User: A phenylalanine sits one residue from the end of my target, an antitoxin Xre/MbcA/ParS-like toxin-binding domain-containing protein from Parazoarcus communis. What would an 84-residue minibinder need at that site?

The target sequence is: MCLRDTAAMKLTRRRAMDCETLPDFSRLSEDERASYIDELAHDVWSDSDAAVQYLTTPSKHFGGVSPVDISRSSDGASKVCIQLFRLYYGIFQ

The starting binder is: SVVKFDGAKLEVYSVDGDIKEHESNSLEDLVKWMKSQVEKSPPSSVKFILRLEDGTAITMNSKDIKNLSEEEIIEAIIEFINED

Folding the sequences together gives this model.
Amino acid sequence: MCLRDTAAMKLTRRRAMDCETLPDFSRLSEDERASYIDELAHDVWSDSDAAVQYLTTPSKHFGGVSPVDISRSSDGASKVCIQLFRLYYGIFQ
Amino acid sequence: SVVKFDGAKLEVYSVDGDIKEHESNSLEDLVKWMKSQVEKSPPSSVKFILRLEDGTAITMNSKDIKNLSEEEIIEAIIEFINED
């Protein structure tokens, strides 16, 4: 099983019941929202280049605004967090 | 009781927000489809989520899918599903 652990494959079991709760971003500063979203994106994408690409790429899901830009607002940070939770835990449609 | 694969829905998420889906009762078919998507995409631009009927979601990166054989991926998924 782990005998081939040469960073070849990582499977993560995630269940809906194990999902972190959505933070109340309205209680965070703009810098705190950016830090939270940045850390979460890096965990979700598991690769720094992919995480940076995700954060900086204008997205159809966000009306052509990048995740980093839309995350400056509380509502935008919530939307980005929901998408990242969907990718990480398989929840939030 | 005996644990068997009952089918799943595979979702492919692109960094630009595009989402593709494929549903099948065959793990072999799902893994073949994953491999085809990796060949069409830059290595780090997509993420795969395999959604099982019991609510379990298994996340996979395209780098892992690209580097492993279909058989290795199938074995890893079955082993993960059977884990307590």

Reply: Every structure and binding outcome here comes from computation, with no measurement behind it. The starting binder, our initial parent sequence, has no reliably predicted placement on the target.

User: What happens with the binder mutations E11L, in strand 1, and D64E, in helix 2? Neither original residue has a defined contact.

Reply: The pair is expected to help and becomes the parent sequence. Leu11 rests against the target's Phe92, and Glu64 against its Met9. Leucine plausibly suits an aromatic neighbor better than a charged glutamate does, but the mutations arrive together, so neither can take the credit.

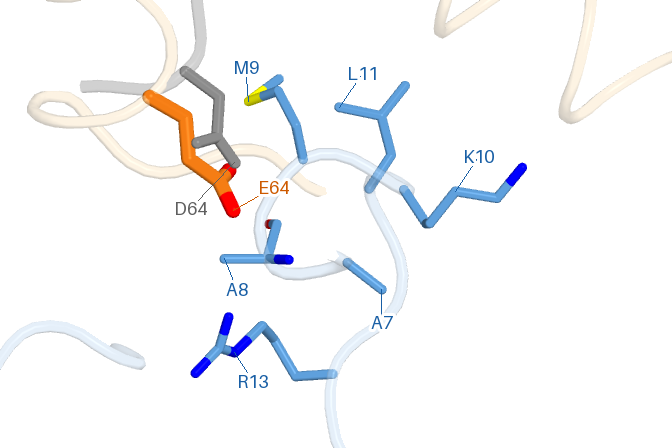
D64E is shown near the target's Ala8, Met9 and Lys10, with the old side chain gray, the new one orange and target residues blue. Dashes in these pictures mark polar contacts in a single prediction; a bond that most other predictions lack is treated as absent in the text.

User: What about Y13G? This strand 1 tyrosine touches the target's Trp45, Leu87 and Phe92 and hydrogen-bonds to its Gln83.

Reply: Predicted affinity falls. Glycine only grazes Trp45 and Leu87, and new backbone hydrogen bonds from binder residues 16 and 17 do not compensate. The ring probably covers a hydrophobic patch that glycine leaves bare.

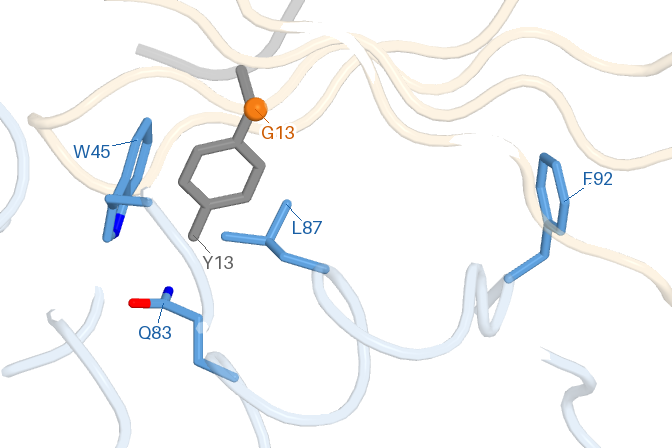
Y13G is shown with the target's Trp45, Gln83, Leu87 and Phe92.

User: And T59R, in strand 4, where threonine just brushes the target's Leu11 and Tyr88?

Reply: This variant underperforms in silico. It has no dependable binding position, so there are no contacts to explain why.

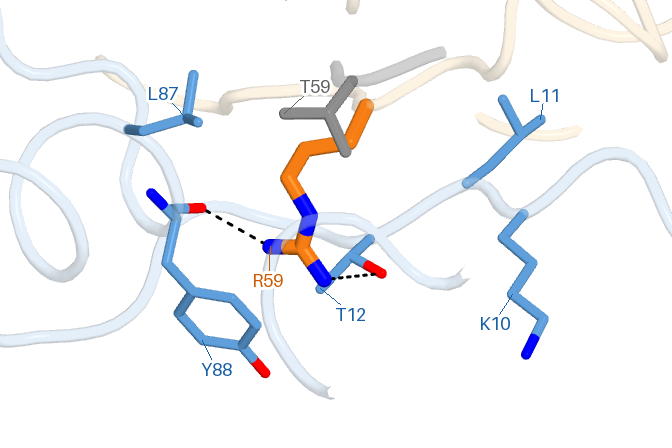
T59R is shown near the target's Leu11, Leu87 and Tyr88.

User: Asn61, on the same strand, lightly touches the target's Trp45, Ser46 and Asp47. How does N61Y fare?

Reply: It is predicted to be strongly deleterious, and the binder's placement becomes uncertain. A large ring may not fit so close to that stretch of the target.

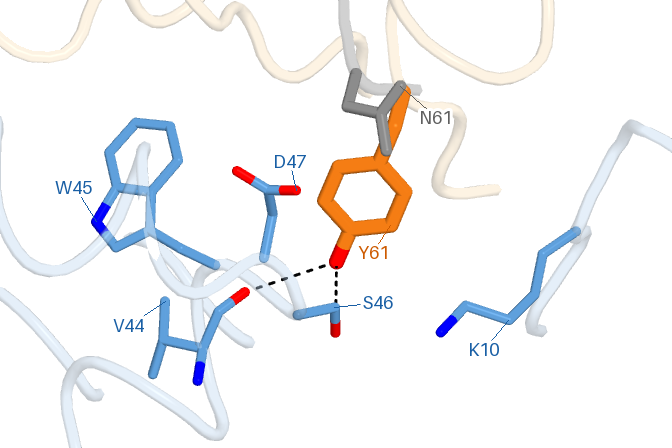
N61Y is shown beside the target's Trp45, Ser46 and Asp47.

User: Suppose T59R comes with F80I. Thr59 still skims the target's Leu11 and Tyr88, while Phe80, in helix 3, contacts its Thr12.

Reply: Together they are predicted to stabilize the complex, and both enter the parent sequence. The binder shifts: Arg59 lies along the target's Tyr88 and hydrogen-bonds to its backbone, while Ile80 makes no lasting contact. The binder's Val15 now meets the target's Ala50, and its Lys47 bonds to the target's Ser46. Since T59R alone is expected to hurt, the smaller residue at 80 may permit an arrangement that suits arginine, though F80I is never seen separately.

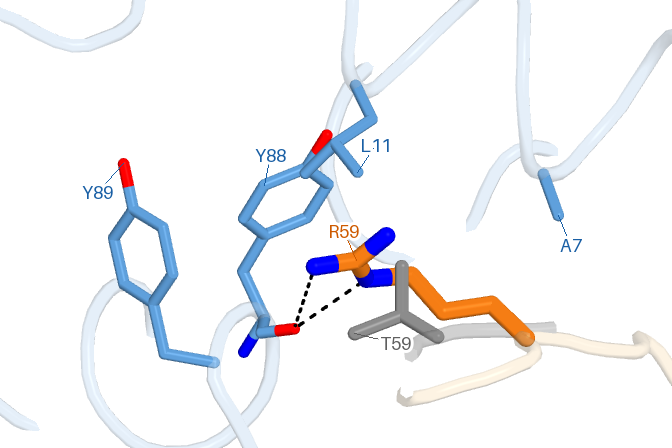
T59R is shown with the target's Ala7, Leu11, Tyr88 and Tyr89.

User: What do R59E and E79Q do? Arg59 holds the target's Tyr88, and Glu79, in helix 3, leans on its Arg4.

Reply: Predicted affinity falls sharply. The binder moves, and Glu59 forms a salt bridge with the target's Arg14 and a backbone hydrogen bond with its Lys10, while Gln79 has no stable partner. Giving up the Tyr88 and Arg4 contacts probably outweighs the new bridge, but the blame cannot be divided between the mutations.

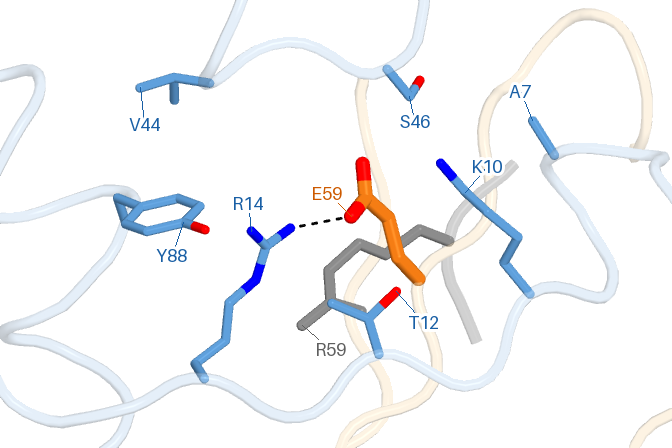
R59E is shown with the target's Lys10, Arg14 and Tyr88.

User: How about S62N, in helix 2? Serine makes only glancing contact with the target's Asp47.

Reply: It is expected to hurt badly. Asn62 has no persistent contact, and the interface changes elsewhere: the binder's Leu11, Val15 and Pro43 lose the target's Gly90, Ala50 and Gln53, respectively, while its Tyr13 gains partners. The larger side chain may disturb the local fit, but the contacts hardly explain so large an effect.

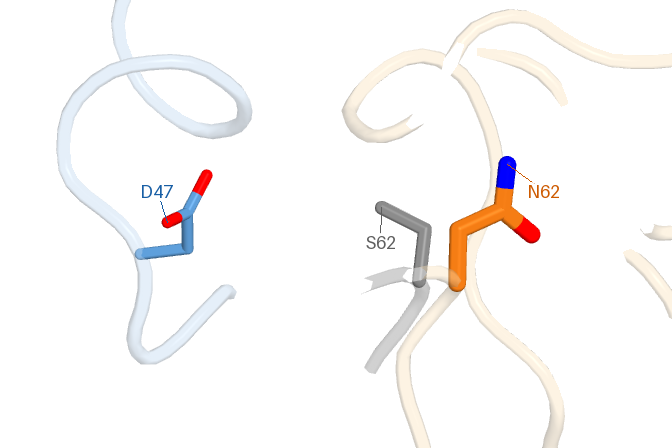
S62N is shown beside the target's Asp47.

User: The binder's loop residue Ser44 hydrogen-bonds to the target's Asp47, touches Asp49 and Ala50, and bonds through its backbone to Gln53. What does S44M do?

Reply: The mutation is predicted to destabilize the complex. The binder repositions, leaving Met44 only a faint contact with Gln53. Methionine is longer and lacks a hydroxyl, so it probably cannot nestle against these acidic residues as serine does.

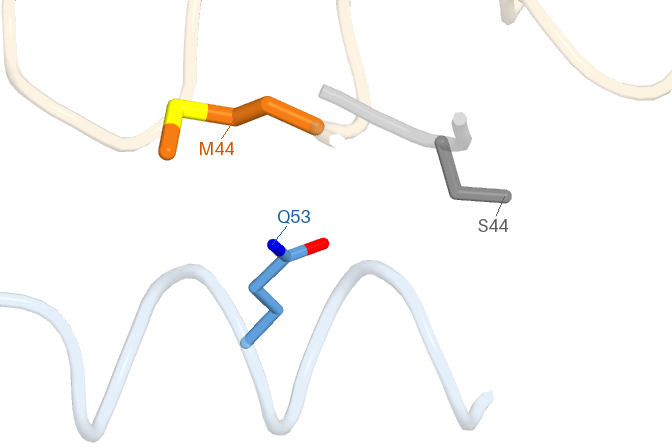
S44M is shown near the target's Gln53, with the old binder laid onto the new pose.

User: And I73E, in helix 3, where isoleucine has no regular contact with the target?

Reply: It underperforms the parent sequence in silico. Glu73 makes no regular contact either, so the interface offers no explanation. A charge here might unsettle the binder's own hydrophobic packing.

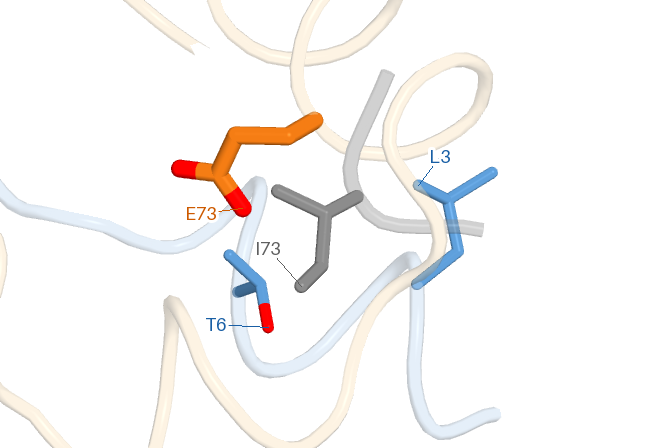
I73E is shown near the target's Leu3 and Thr6.

User: Glu83, in the same binder helix, also lacks a steady partner on the target. What about E83Q?

Reply: That is predicted to be neutral, and the parent sequence stays. Gln83 is equally unengaged, which suggests this charge matters little.

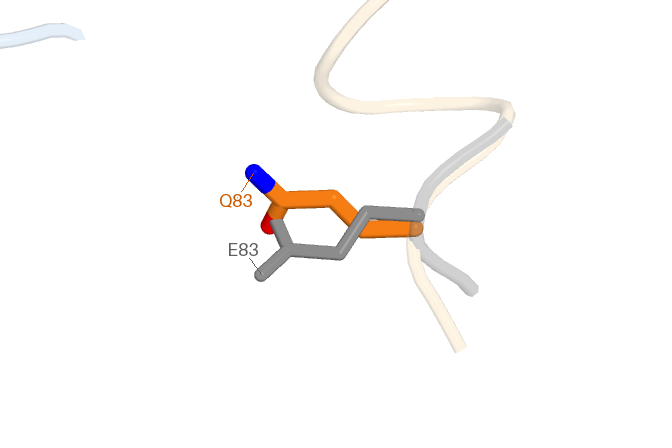
E83Q is shown with the old binder laid onto the new pose and no target residue close enough to draw.

User: What about N61F with L68F? Asn61 now hydrogen-bonds to the side chain and backbone of the target's Ser46 and touches its Asp47. Leu68, in a loop, contacts the target's Leu3.

Reply: Predicted affinity drops steeply, and the model cannot place the binder with confidence. Phenylalanine cannot make asparagine's side-chain hydrogen bonds, and the outcome echoes N61Y, suggesting that rings fit poorly at 61. L68F may also contribute.

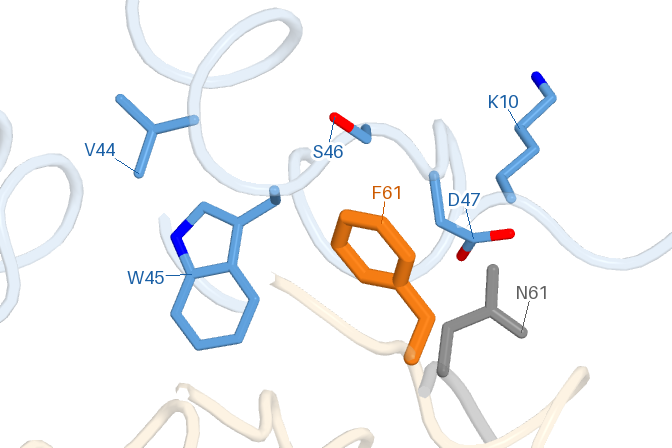
N61F is shown beside the target's Trp45, Ser46 and Asp47.

User: How does A57L fare? This strand 4 alanine has no consistent contact with the target.

Reply: It outperforms the parent sequence in silico and is carried forward. Leu57 reaches the target's Tyr89, probably burying aromatic surface that alanine is too short to cover.

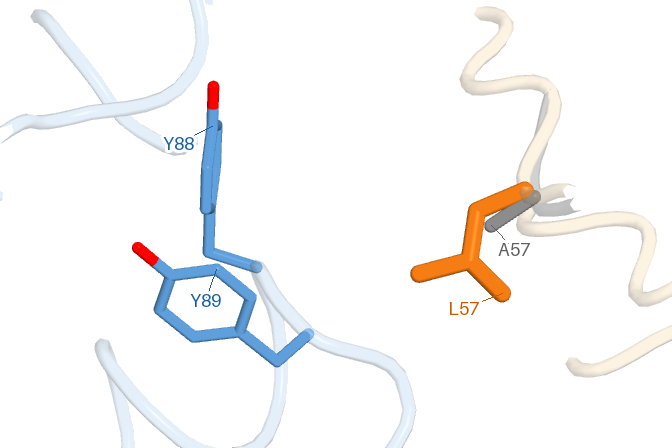
A57L is shown with the target's Tyr88 and Tyr89, with the old binder laid onto the new pose.

User: What does S44M do in this background, with Ser44 still engaging the target's Asp47, Asp49, Ala50 and Gln53?

Reply: Again it is expected to hurt. Met44 merely brushes Gln53, and the binder's Val15 trades the target's Ala50 for Thr57, as it does in the earlier S44M variant. The repetition supports a need for a small polar residue here.

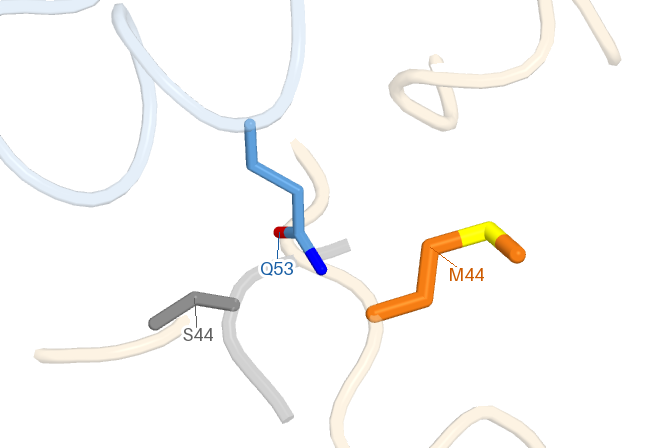
S44M is shown beside the target's Gln53, with the old binder laid onto the new pose.

User: And I19Q, in strand 2, where isoleucine sits against the target's Phe92?

Reply: Predicted affinity rises, and Gln19 joins the parent sequence. It keeps the Phe92 contact and adds a hydrogen bond to the backbone of the target's Gln93. The binder's Glu21 also reaches Phe92, and its Tyr13 gains the target's Gly90 and a hydrogen bond to the Ile91 backbone. Glutamine likely suits this chain end because it can both lie against a ring and bond to exposed backbone.

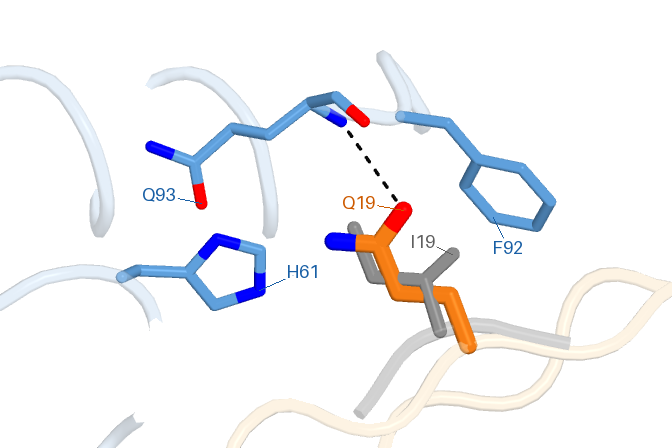
I19Q is shown with the target's His61, Phe92 and Gln93.

User: What about D16N, in a binder loop that skims the target from Thr57 to Lys60?

Reply: No real change in affinity is predicted, so the parent sequence keeps Asp16. Asparagine makes the same light contacts, suggesting that the charge is dispensable. Elsewhere, the binder's Glu75 loses its salt bridge to the target's Arg4, without evident cost.

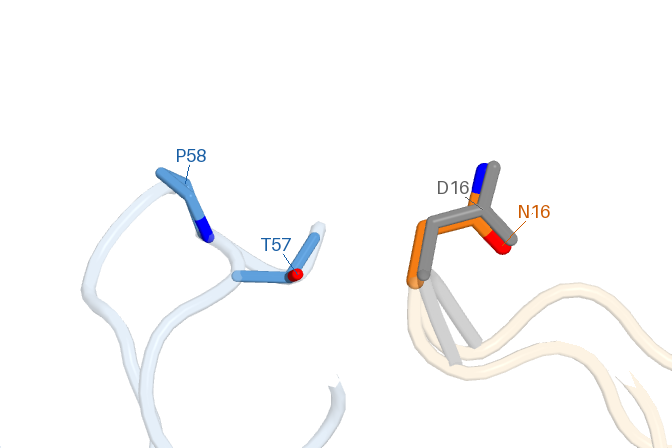
D16N is shown near the target's Thr57 and Pro58.

User: And T56D, in strand 4, where threonine has no settled contact with the target?

Reply: It is predicted to be deleterious. Asp56 gains a salt bridge to the target's Lys10, while the binder's Glu75 loses its bridge to Arg4. D16N tolerates that same loss, so the contacts do not explain the result. Aspartate may simply suit a strand less well than threonine.

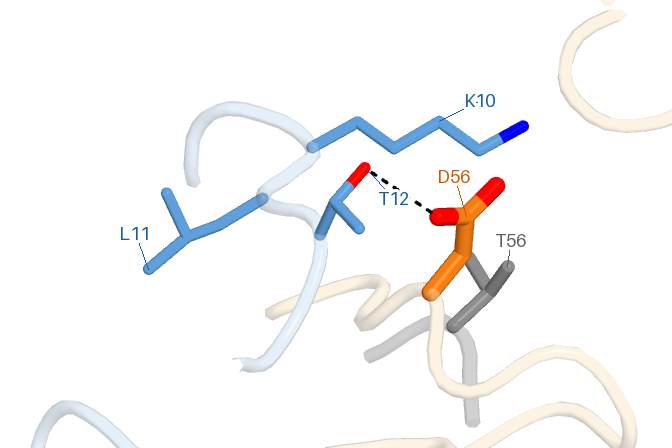
T56D is shown with the target's Lys10, Leu11 and Thr12.

User: Which design comes out best overall?

Reply: The one carrying E11L, I19Q, A57L, T59R, D64E and F80I. It far outperforms the start in silico and has a confidently predicted interface.

Its sequence is: SVVKFDGAKLLVYSVDGDQKEHESNSLEDLVKWMKSQVEKSPPSSVKFILRLEDGTLIRMNSKEIKNLSEEEIIEAIIEIINED

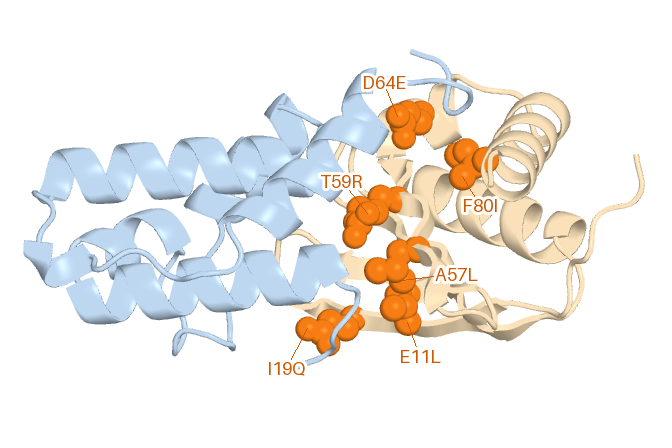
The final complex is shown with the target pale blue, the binder pale orange and side chains that differ from the start as orange spheres.

User: So what does this target want from a binder?

Reply: The predictions favor covering its hydrophobic C-terminal stretch while hydrogen-bonding to the backbone there. That means leucine at binder position 11, tyrosine at 13 and glutamine at 19 around the target's Phe92, leucine at 57 against its Tyr89, and arginine at 59, accompanied by isoleucine at 80, against its Tyr88.

Along the target's Ser46 to Gln53, they favor compact polar binder residues: serine at 44 and 62, and asparagine at 61. The binder's Val15 adds nonpolar contact with the target's Trp45 and Tyr54, its Lys63 pairs with the target's Asp47 and Asp49, and its Glu75 and Glu79 meet the target's Arg4, though none of these is mutated alone.

The predictions argue against removing the ring at binder position 13, enlarging 44, 61 or 62, and placing acidic residues at 56 or 73. A new salt bridge is not enough to raise predicted affinity, whereas the mutations expected to help add contact with the target's aromatic residues or its exposed backbone.